Antibody substitutions at the surface of a winged helix DNA-binding protein

The surface covered by the binder, an antibody Fv, was largely helical, with aromatic side chains set among acidic and basic ones. None of the binders was made or assayed, so all structures, outcomes and effects on binding are predictions.

The target, a winged helix DNA-binding protein: MSESHNDDVLWIMHMIMHRYRAKQFELLRDGNYDITHMEAKVLSYLGRYPGAVQGDLSRFMERDKAQLARLIKGLRDKSLLTSDPDAVDRRIMRLTLTEAGREVKKIMHLQGQELKKVAIEGLSEEEHQQLLSLVRRVYDNFEQQ

The starting Fv: VH: EVQLLESGGDLIQPGGSLRLSCAASGVRLSKHPVSWVRQAPGKGLEWVSIISAAGNTGYADSVKGRFTISRDNSKNTLYLQMHSLRAEDTAVYYCARHSFELNEVVWGKGTTVTVSS VL: DIVMTQSPSFLSASVGDRVTITCRASQGIDDSLAWYQQKPGKAPKLLIQASDTLASGVPSRFSGSGSGTEFTLTISSLQPEDFATYYCQQFSAYSTTFGQGTKVEIK

This is the structural model for those sequences.
Amino acid sequence: MSESHNDDVLWIMHMIMHRYRAKQFELLRDGNYDITHMEAKVLSYLGRYPGAVQGDLSRFMERDKAQLARLIKGLRDKSLLTSDPDAVDRRIMRLTLTEAGREVKKIMHLQGQELKKVAIEGLSEEEHQQLLSLVRRVYDNFEQQ
Amino acid sequence: EVQLLESGGDLIQPGGSLRLSCAASGVRLSKHPVSWVRQAPGKGLEWVSIISAAGNTGYADSVKGRFTISRDNSKNTLYLQMHSLRAEDTAVYYCARHSFELNEVVWGKGTTVTVSS
Amino acid sequence: DIVMTQSPSFLSASVGDRVTITCRASQGIDDSLAWYQQKPGKAPKLLIQASDTLASGVPSRFSGSGSGTEFTLTISSLQPEDFATYYCQQFSAYSTTFGQGTKVEIK
């Protein structure tokens, strides 16, 4: 009862991201890509950090090894990434995007830029900067945890 | 507000050792890749070393075997242990925290290492 | 290591000019490239991440493009505060190497 009133801001942020993800999924499906939000997050990470080990990805995704293994298997079955044992420590699996995986990541990036334009439509430049500043302050509170 | 503060730079003779520190506030270093980058006087930026969130490390060829990057998560501090220093290691050394989520890199102010006789 | 080559190394331009700096990678790096601005005595400042994504708080006159091996940083209308040295950096490998820099001076 007493602790739930702060959820109005976080609740609205949650609903914004829910609608954003639904639209992104619709756009990917219409483009013949069957990619979940979590799979898209994996592709984005690997595109920036090619050859990343599974441990890096596990920490970024905040998921345990079994959950991550299922995501990785799904992406491998779709030929969007490959995994290879590390040359030095063969217990470590290094993950790399395929050409198809890089193309999906590029499409997701372009779609995200378009959805950003929709999201901020009607905001003045001043309003946009104020919103960014306030949301960044909220984000920073969690970075100290 | 995220801040990085380097320390440990000094004047030292060739062959000497130094340990640089980068203390972080406003962010947990364990959540993101963190790197050392140096800049010799009048020269460009040169990547030195990186440690990932999971602890995997990488080194520039020019420093392999002589430098060791590490992170103490309990102290929220990044380190660069330097051995067998050479004149060409003279530079301002920066630490940098990379945030994929925010499309951002936060740099420290730098600490100066001078290696000369 | 992946070698990053910038051109030009030096550029002189007037306020209001459109400025273009290129960066070439010795092998394919997809879009794993960032652009930085550095003013004398200061730490570098991130401008562009992922080849074309503008960093927070960076003026919209800055833009990036490219993928694979060839990348471009563009300043659409040069301002007095934009004279600086610009660097590209690749993140395709753990050896996240930099270009040699492009110094931009105002005429």
């Amino acid at each position: 009862m007493s602790e739930s009133h702060n959820d109005d801001v976080l609740w609205i942020m949650h609903m914004i991201m829910h609608r954003y993800r639904a639209k992104q999924f619709e756009l990917l499906r219409d483009g013949n890509y069957d990619i979940t939000h979590m799979e898209a997050k994996v592709l984005s990470y690997l595109g920036r950090y090619p050859g990343a080990v599974q441990g890096d990805l596990s920490r970024f995704m905040e998921r345990d090894k079994a959950q991550l293994a299922r995501l990785i298997k799904g992406l491998r079955d779709k030929s969007l990434l490959t995994s290879d044992p590390d040359a030095v420590d063969r217990r470590i699996m290094r993950l790399t995007l395929t050409e198809a995986g890089r193309e999906v990541k590029k499409i997701m990036h372009l779609q995200g830029q378009e959805l950003k334009k929709v999201a901020i439509e009607g905001l003045s430049e001043e309003e946009h900067q104020q919103l960014l500043s306030l949301v960044r302050r909220v984000y920073d509170n969690f970075e100290q945890q | 507000e995220v801040q990085l503060l380097e320390s440990g730079g000094d004047l030292i003779q060739p062959g000497g050792s130094l340990r640089l520190s980068c203390a972080a506030s406003g962010v947990r270093l364990s959540k993101h890749p963190v790197s050392w980058v140096r800049q010799a006087p009048g020269k460009g930026l040169e990547w030195v070393s990186i440690i990932s969130a999971a602890g995997n490390t990488g080194y520039a060829d020019s420093v392999k075997g002589r430098f060791t990057i590490s992170r103490d998560n309990s102290k929220n501090t990044l380190y660069l242990q330097m051995h067998s220093l050479r004149a060409e290691d003279t530079a301002v050394y920066y630490c940098a925290r990379h945030s994929f989520e925010l499309n951002e890199v936060v740099w420290g102010k730098g600490t100066t290492v001078t290696v000369s006789s | 290591d992946i070698v990053m080559t910038q051109s030009p190394s030096f550029l002189s331009a007037s306020v209001g000019d459109r400025v273009t700096i290129t960066c070439r990678a010795s092998q394919g790096i997809d879009d794993s490239l960032a652009w930085y601005q550095q003013k004398p005595g200061k730490a570098p400042k991130l401008l562009i991440q992922a080849s074309d994504t503008l960093a927070s708080g960076v003026p919209s006159r800055f833009s990036g493009s490219g993928s694979g091996t060839e990348f471009t940083l563009t300043i659409s209308s040069l301002q007095p505060e934009d004279f600086a040295t610009y660097y590209c950096q690749q993140f395709s490998a753990y050896s996240t190497t930099f270009g040699q820099g492009t110094k931009v001076e105002i005429k």

Heavy and light chain residues carry the prefixes H: and L:, and target residues carry none. Numbering runs sequentially along each chain and follows no antibody scheme. Initially, H:F100 in CDR-H3 lay against S44, Y45, R48, Y49 and F60, while CDR-H2 hydrogen bonded to D56 and R59. Salt bridges reached K105, R136 and E143.

The first design combined A to L at position H:53 (CDR-H2) with Y to T at L:94 (CDR-L3), and scored far above the start. The leucine covered R59 and F60, plausibly burying surface that alanine could not, and its backbone bonded to D56 instead of R59. L:94 exchanged a hydrogen bond to D56 for contact with R94, and L:A93 gained a backbone bond to P50. Both substitutions entered the working design.

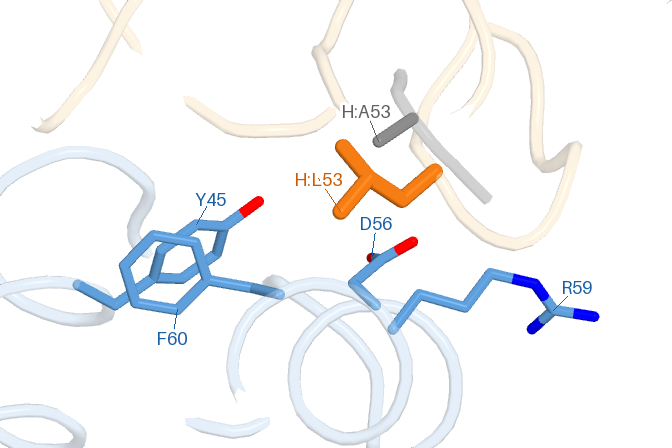
A to L at H:53 near Y45, D56, R59 and F60, with the old side chain gray, the new one orange and target residues blue. Throughout, dashed lines are the polar contacts of just the one model drawn; a bond that most other predictions lack is treated as absent in the text.

With D to R at L:52 (CDR-L2) and T to L at L:94, the score fell below the working design. The arginine lost aspartate's marginal contact with H109. The leucine left R94 and only grazed P50 and G51, and L:A93 lost its bond to P50, suggesting a less well seated loop.

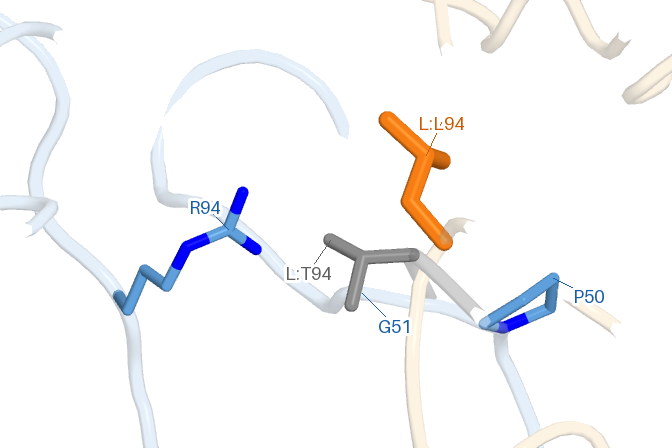
T to L at L:94, with P50, G51 and R94.

F to Y at H:100 with F to L at L:91 scored below the working design. Tyrosine kept all of phenylalanine's partners and added a backbone bond to Y49. However, L:91 moved from Y49 to P50 and L:A93 lost its hold on P50 through A52, so the cost may have lain in the light chain.

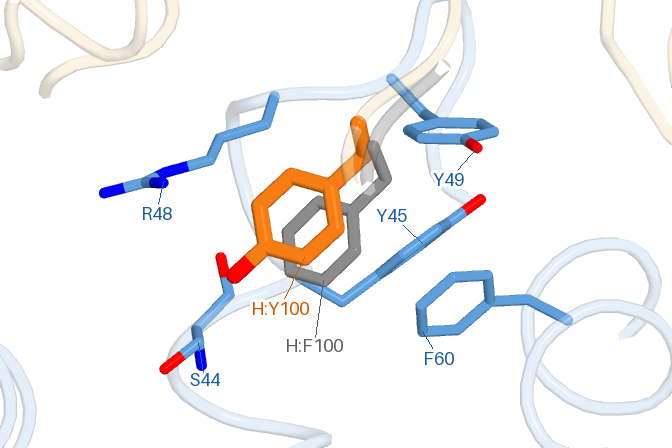
F to Y at H:100 among S44, Y45, R48, Y49 and F60.

S to N at H:99 and F to S at H:100 left the score about level. Serine retained only Y49 and F60, but H:N99 bonded to Y139 and H:H98 to Y49. These polar contacts perhaps made up for the missing ring.

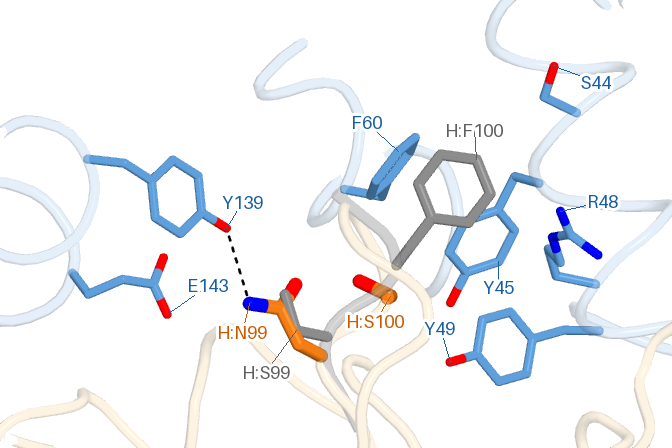
F to S at H:100 and S to N at H:99, with R48, Y49, F60 and Y139.

The next design carried R to I at H:28 (CDR-H1) and H to D at H:98 (CDR-H3), and scored above the working design. Both residues at H:28 made only marginal contact. Where histidine had merely brushed Y49, aspartate lay against it, hydrogen bonded to it and formed a salt bridge with R48. This was the likelier source of the gain, which came despite lost L:A93 contacts. The pair was carried forward.

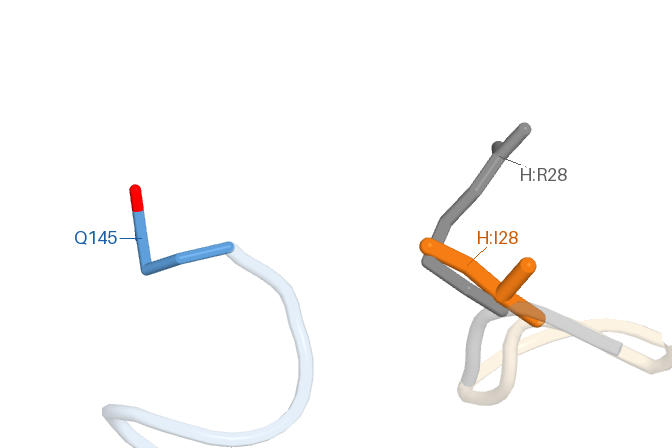
R to I at H:28, beside Q145.

A to S at H:54 with F to Y at L:91 made no clear difference to the score. The serine hydroxyl added a hydrogen bond to D56, while either ring at L:91 rested on R48.

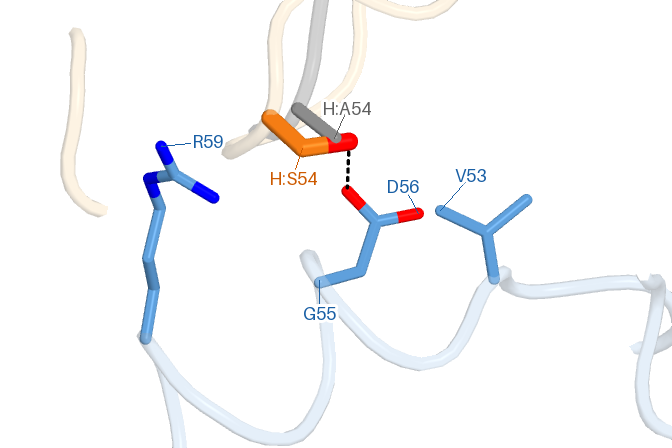
A to S at H:54, with V53, G55, D56 and R59.

L to V at H:53 and F to N at H:100 took the score below the working design. The shorter valine kept R59 but lost F60 and the backbone bond to D56. Asparagine held R48 and Y49 but released S44, Y45 and F60. Together they probably left too much nonpolar surface uncovered.

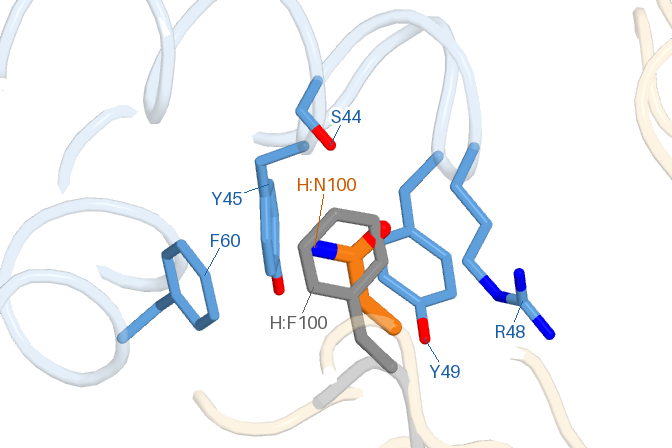
F to N at H:100, with S44, Y45, R48, Y49 and F60.

Pairing L to M at H:53 with F to D at H:100 gave a score far below the working design. Methionine reached Y45, R59 and F60 but lost the bond to D56. Aspartate kept only R48 and Y49, without a salt bridge. A poorly compensated charge among aromatic residues may have been costly.

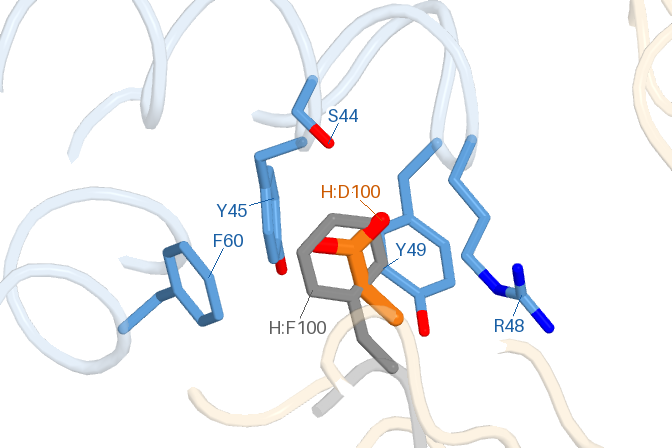
F to D at H:100, with S44, Y45, R48, Y49 and F60.

A to S at H:54, now with E to P at H:101, scored about even with the working design. Serine again bonded to D56. Proline gave up glutamate's hydrogen bond to Y139 and most of its contact with F60, but also removed a negative charge near E143, a possible offset.

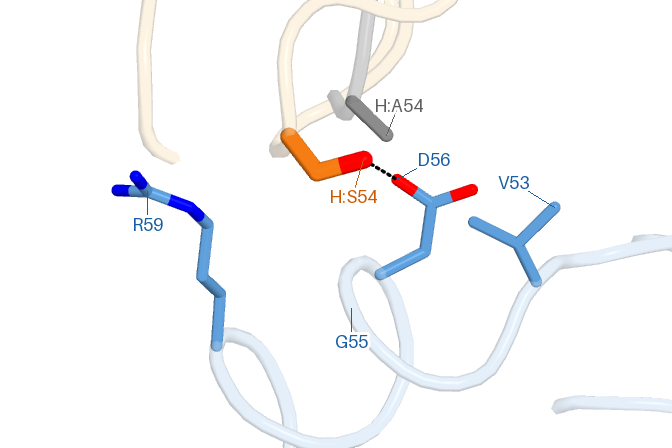
A to S at H:54, shown with G55, D56 and R59.

A design with L to E at H:102 and D to L at L:52 scored below the working design. Leucine at H:102 had lain against R136 and Y139, whereas glutamate kept only Y139 and did not pair with the arginine. L:52 lost the hydrogen bond it had by then formed with H109, although L:T53 gained one. Either loss could have contributed.

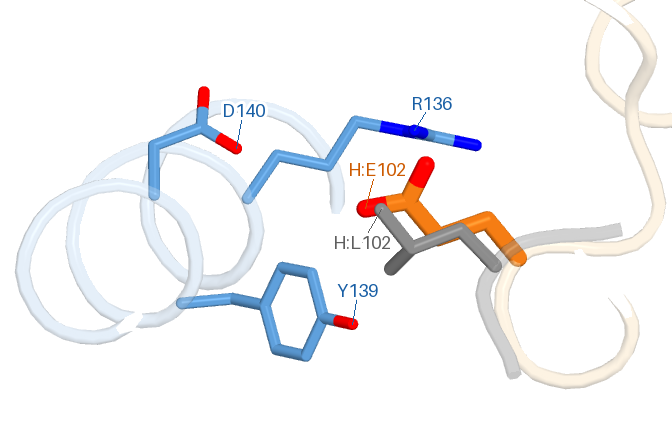
L to E at H:102, with R136, Y139 and D140.

T to I at L:53 and Y restored in place of T at L:94 left the score much the same. Isoleucine made fuller contact with H109. Tyrosine, replacing a threonine that no longer had a steady partner, met G51 and R94 and bonded to D56. L:D52 lost its bond to H109, and the added contacts brought no net gain.

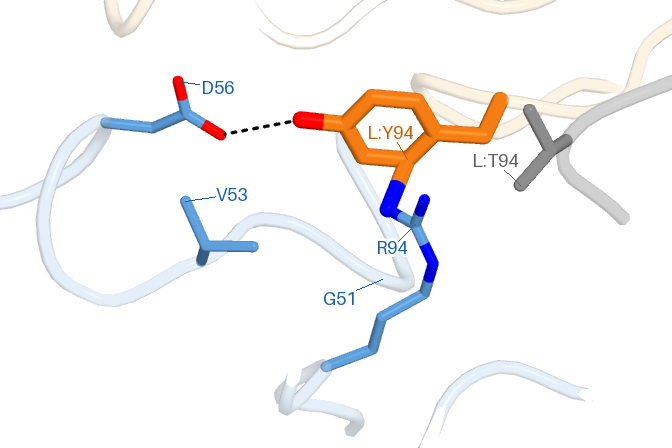
T to Y at L:94 near G51, V53, D56 and R94, with the old binder laid onto the new pose.

F to R at H:100 with E to A at H:101 also scored level. Arginine gave up much of the ring's packing but bonded to the R48 backbone, and both new residues made backbone bonds to Y49. H:D98 lost its salt bridge, so the loop appeared to have found an alternative arrangement.

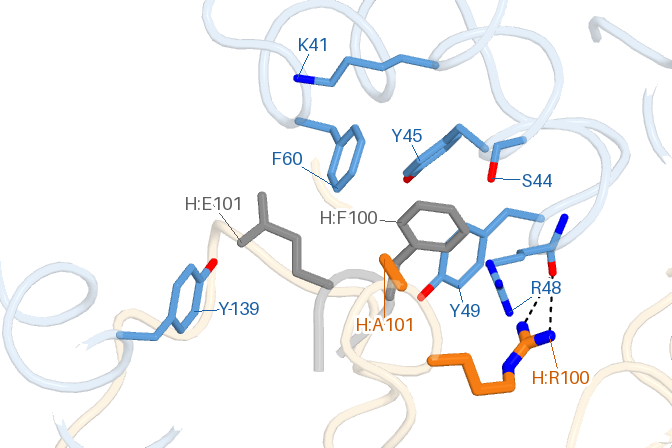
F to R at H:100 and E to A at H:101, with R48, Y49, F60 and Y139.

The score was essentially unchanged by D to E at L:52 and S to A at L:92. The longer acid lost H109, suggesting that this contact was dispensable, and L:92 only skimmed P50 either way.

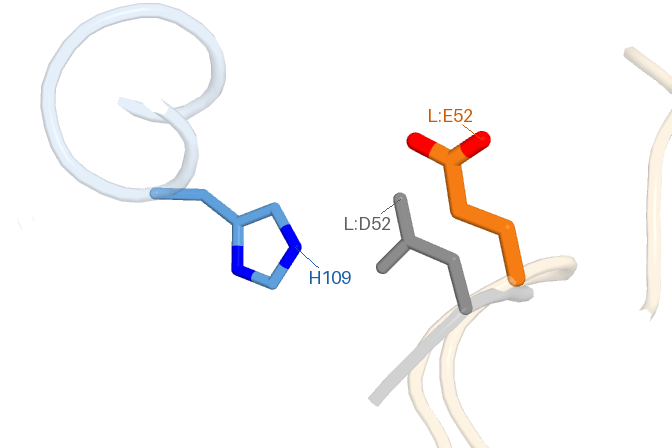
D to E at L:52, beside H109.

D to H at H:98 with E to P at H:101 scored far below the working design. Histidine lost the salt bridge to R48 and the hydrogen bond to Y49, and proline retained only packing on Y139. Since that proline had been tolerated earlier, the reversion at H:98 was the more probable cause.

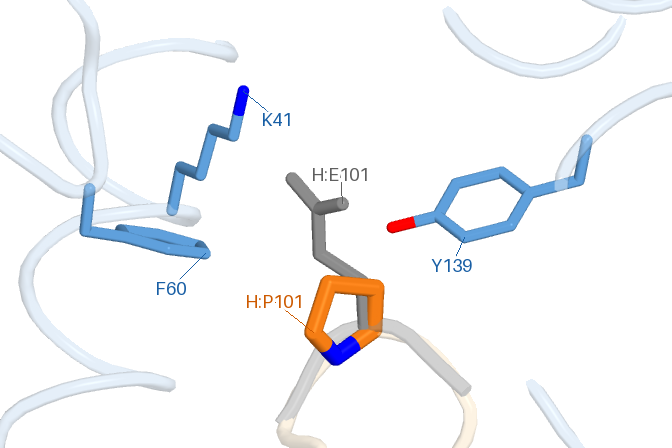
E to P at H:101, with K41, F60 and Y139.

A to L at H:54 and F to G at L:91 scored below the working design. Leucine kept alanine's contacts and added R59, but glycine no longer covered R48. The missing ring, or a more flexible loop, may have outweighed the new contacts.

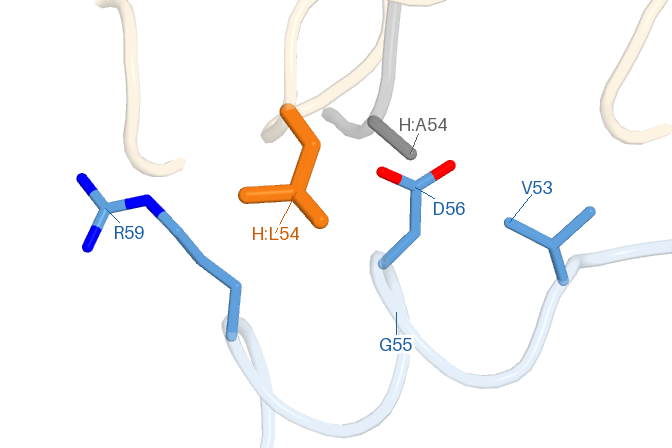
A to L at H:54, with V53, G55, D56 and R59.

G to R at H:26 with E to Q at H:101 produced a similar score to the working design. Arginine found no steady partner where glycine had grazed Q144. Glutamine kept F60, shedding both the bond to Y139 and the like charge near E143.

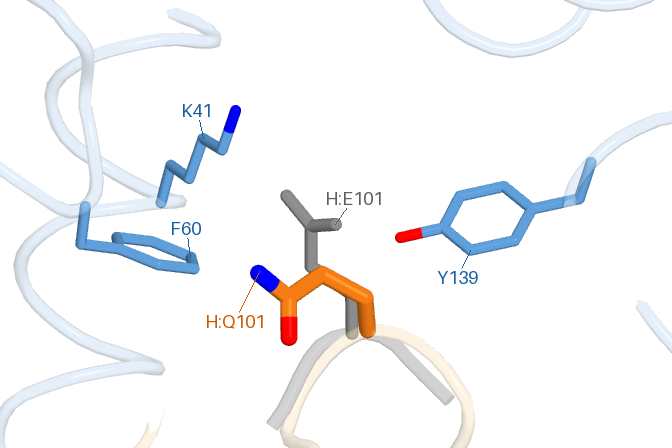
E to Q at H:101, with K41, F60 and Y139.

P to V at H:33 (CDR-H1) with A to S at H:54 scored above the working design, and both were kept. Valine lay on Y49 as proline had. Serine bonded to D56 and also touched R59, while H:L53 lost its bond to D56 and H:E101 was no longer close to E143. Serine had brought no gain in its other pairings, pointing to valine or the combination, though the contacts did not settle why.

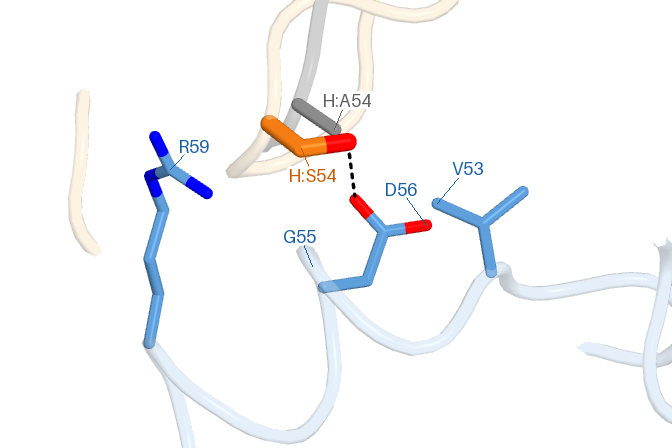
A to S at H:54 among V53, G55, D56 and R59.

This design was the best overall, scoring far above the start with a confidently predicted interface. It carried H:I28, H:V33, H:L53, H:S54, H:D98 and L:T94.

Its sequence: VH: EVQLLESGGDLIQPGGSLRLSCAASGVILSKHVVSWVRQAPGKGLEWVSIISLSGNTGYADSVKGRFTISRDNSKNTLYLQMHSLRAEDTAVYYCARDSFELNEVVWGKGTTVTVSS VL: DIVMTQSPSFLSASVGDRVTITCRASQGIDDSLAWYQQKPGKAPKLLIQASDTLASGVPSRFSGSGSGTEFTLTISSLQPEDFATYYCQQFSATSTTFGQGTKVEIK

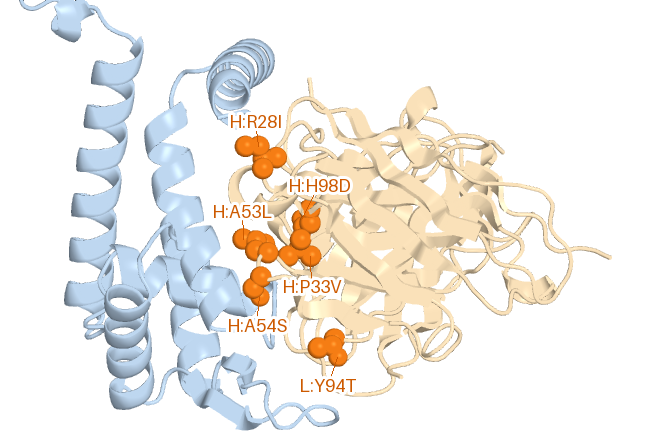
The final complex, with the target pale blue, the binder pale orange and side chains differing from the start as orange spheres.

Overall, the predictions favored a binder that covered Y45, R48, Y49 and F60 and satisfied the polar groups around them. The best supported preference was aspartate at H:98, facing R48 and Y49. Leucine suited H:53 against R59 and F60, as well as H:102 against R136 and Y139. Small residues suited H:54 beside D56, valine suited H:33 on Y49, and an aromatic ring suited L:91 on R48. Phenylalanine at H:100 gave broad packing, though serine and arginine were tolerated alongside new neighboring hydrogen bonds. H:101 accepted varied side chains. At the margins, the acidic L:D30, L:D31 and H:E104 paired with R102, K105 and R136, but were never varied.

The predictions disfavored designs with histidine restored at H:98, with leucine or glycine at L:91, with arginine or leucine at L:52, with glutamate at H:102, or with H:L53 and H:F100 replaced together. Because substitutions always came in pairs, these individual preferences remained inferences.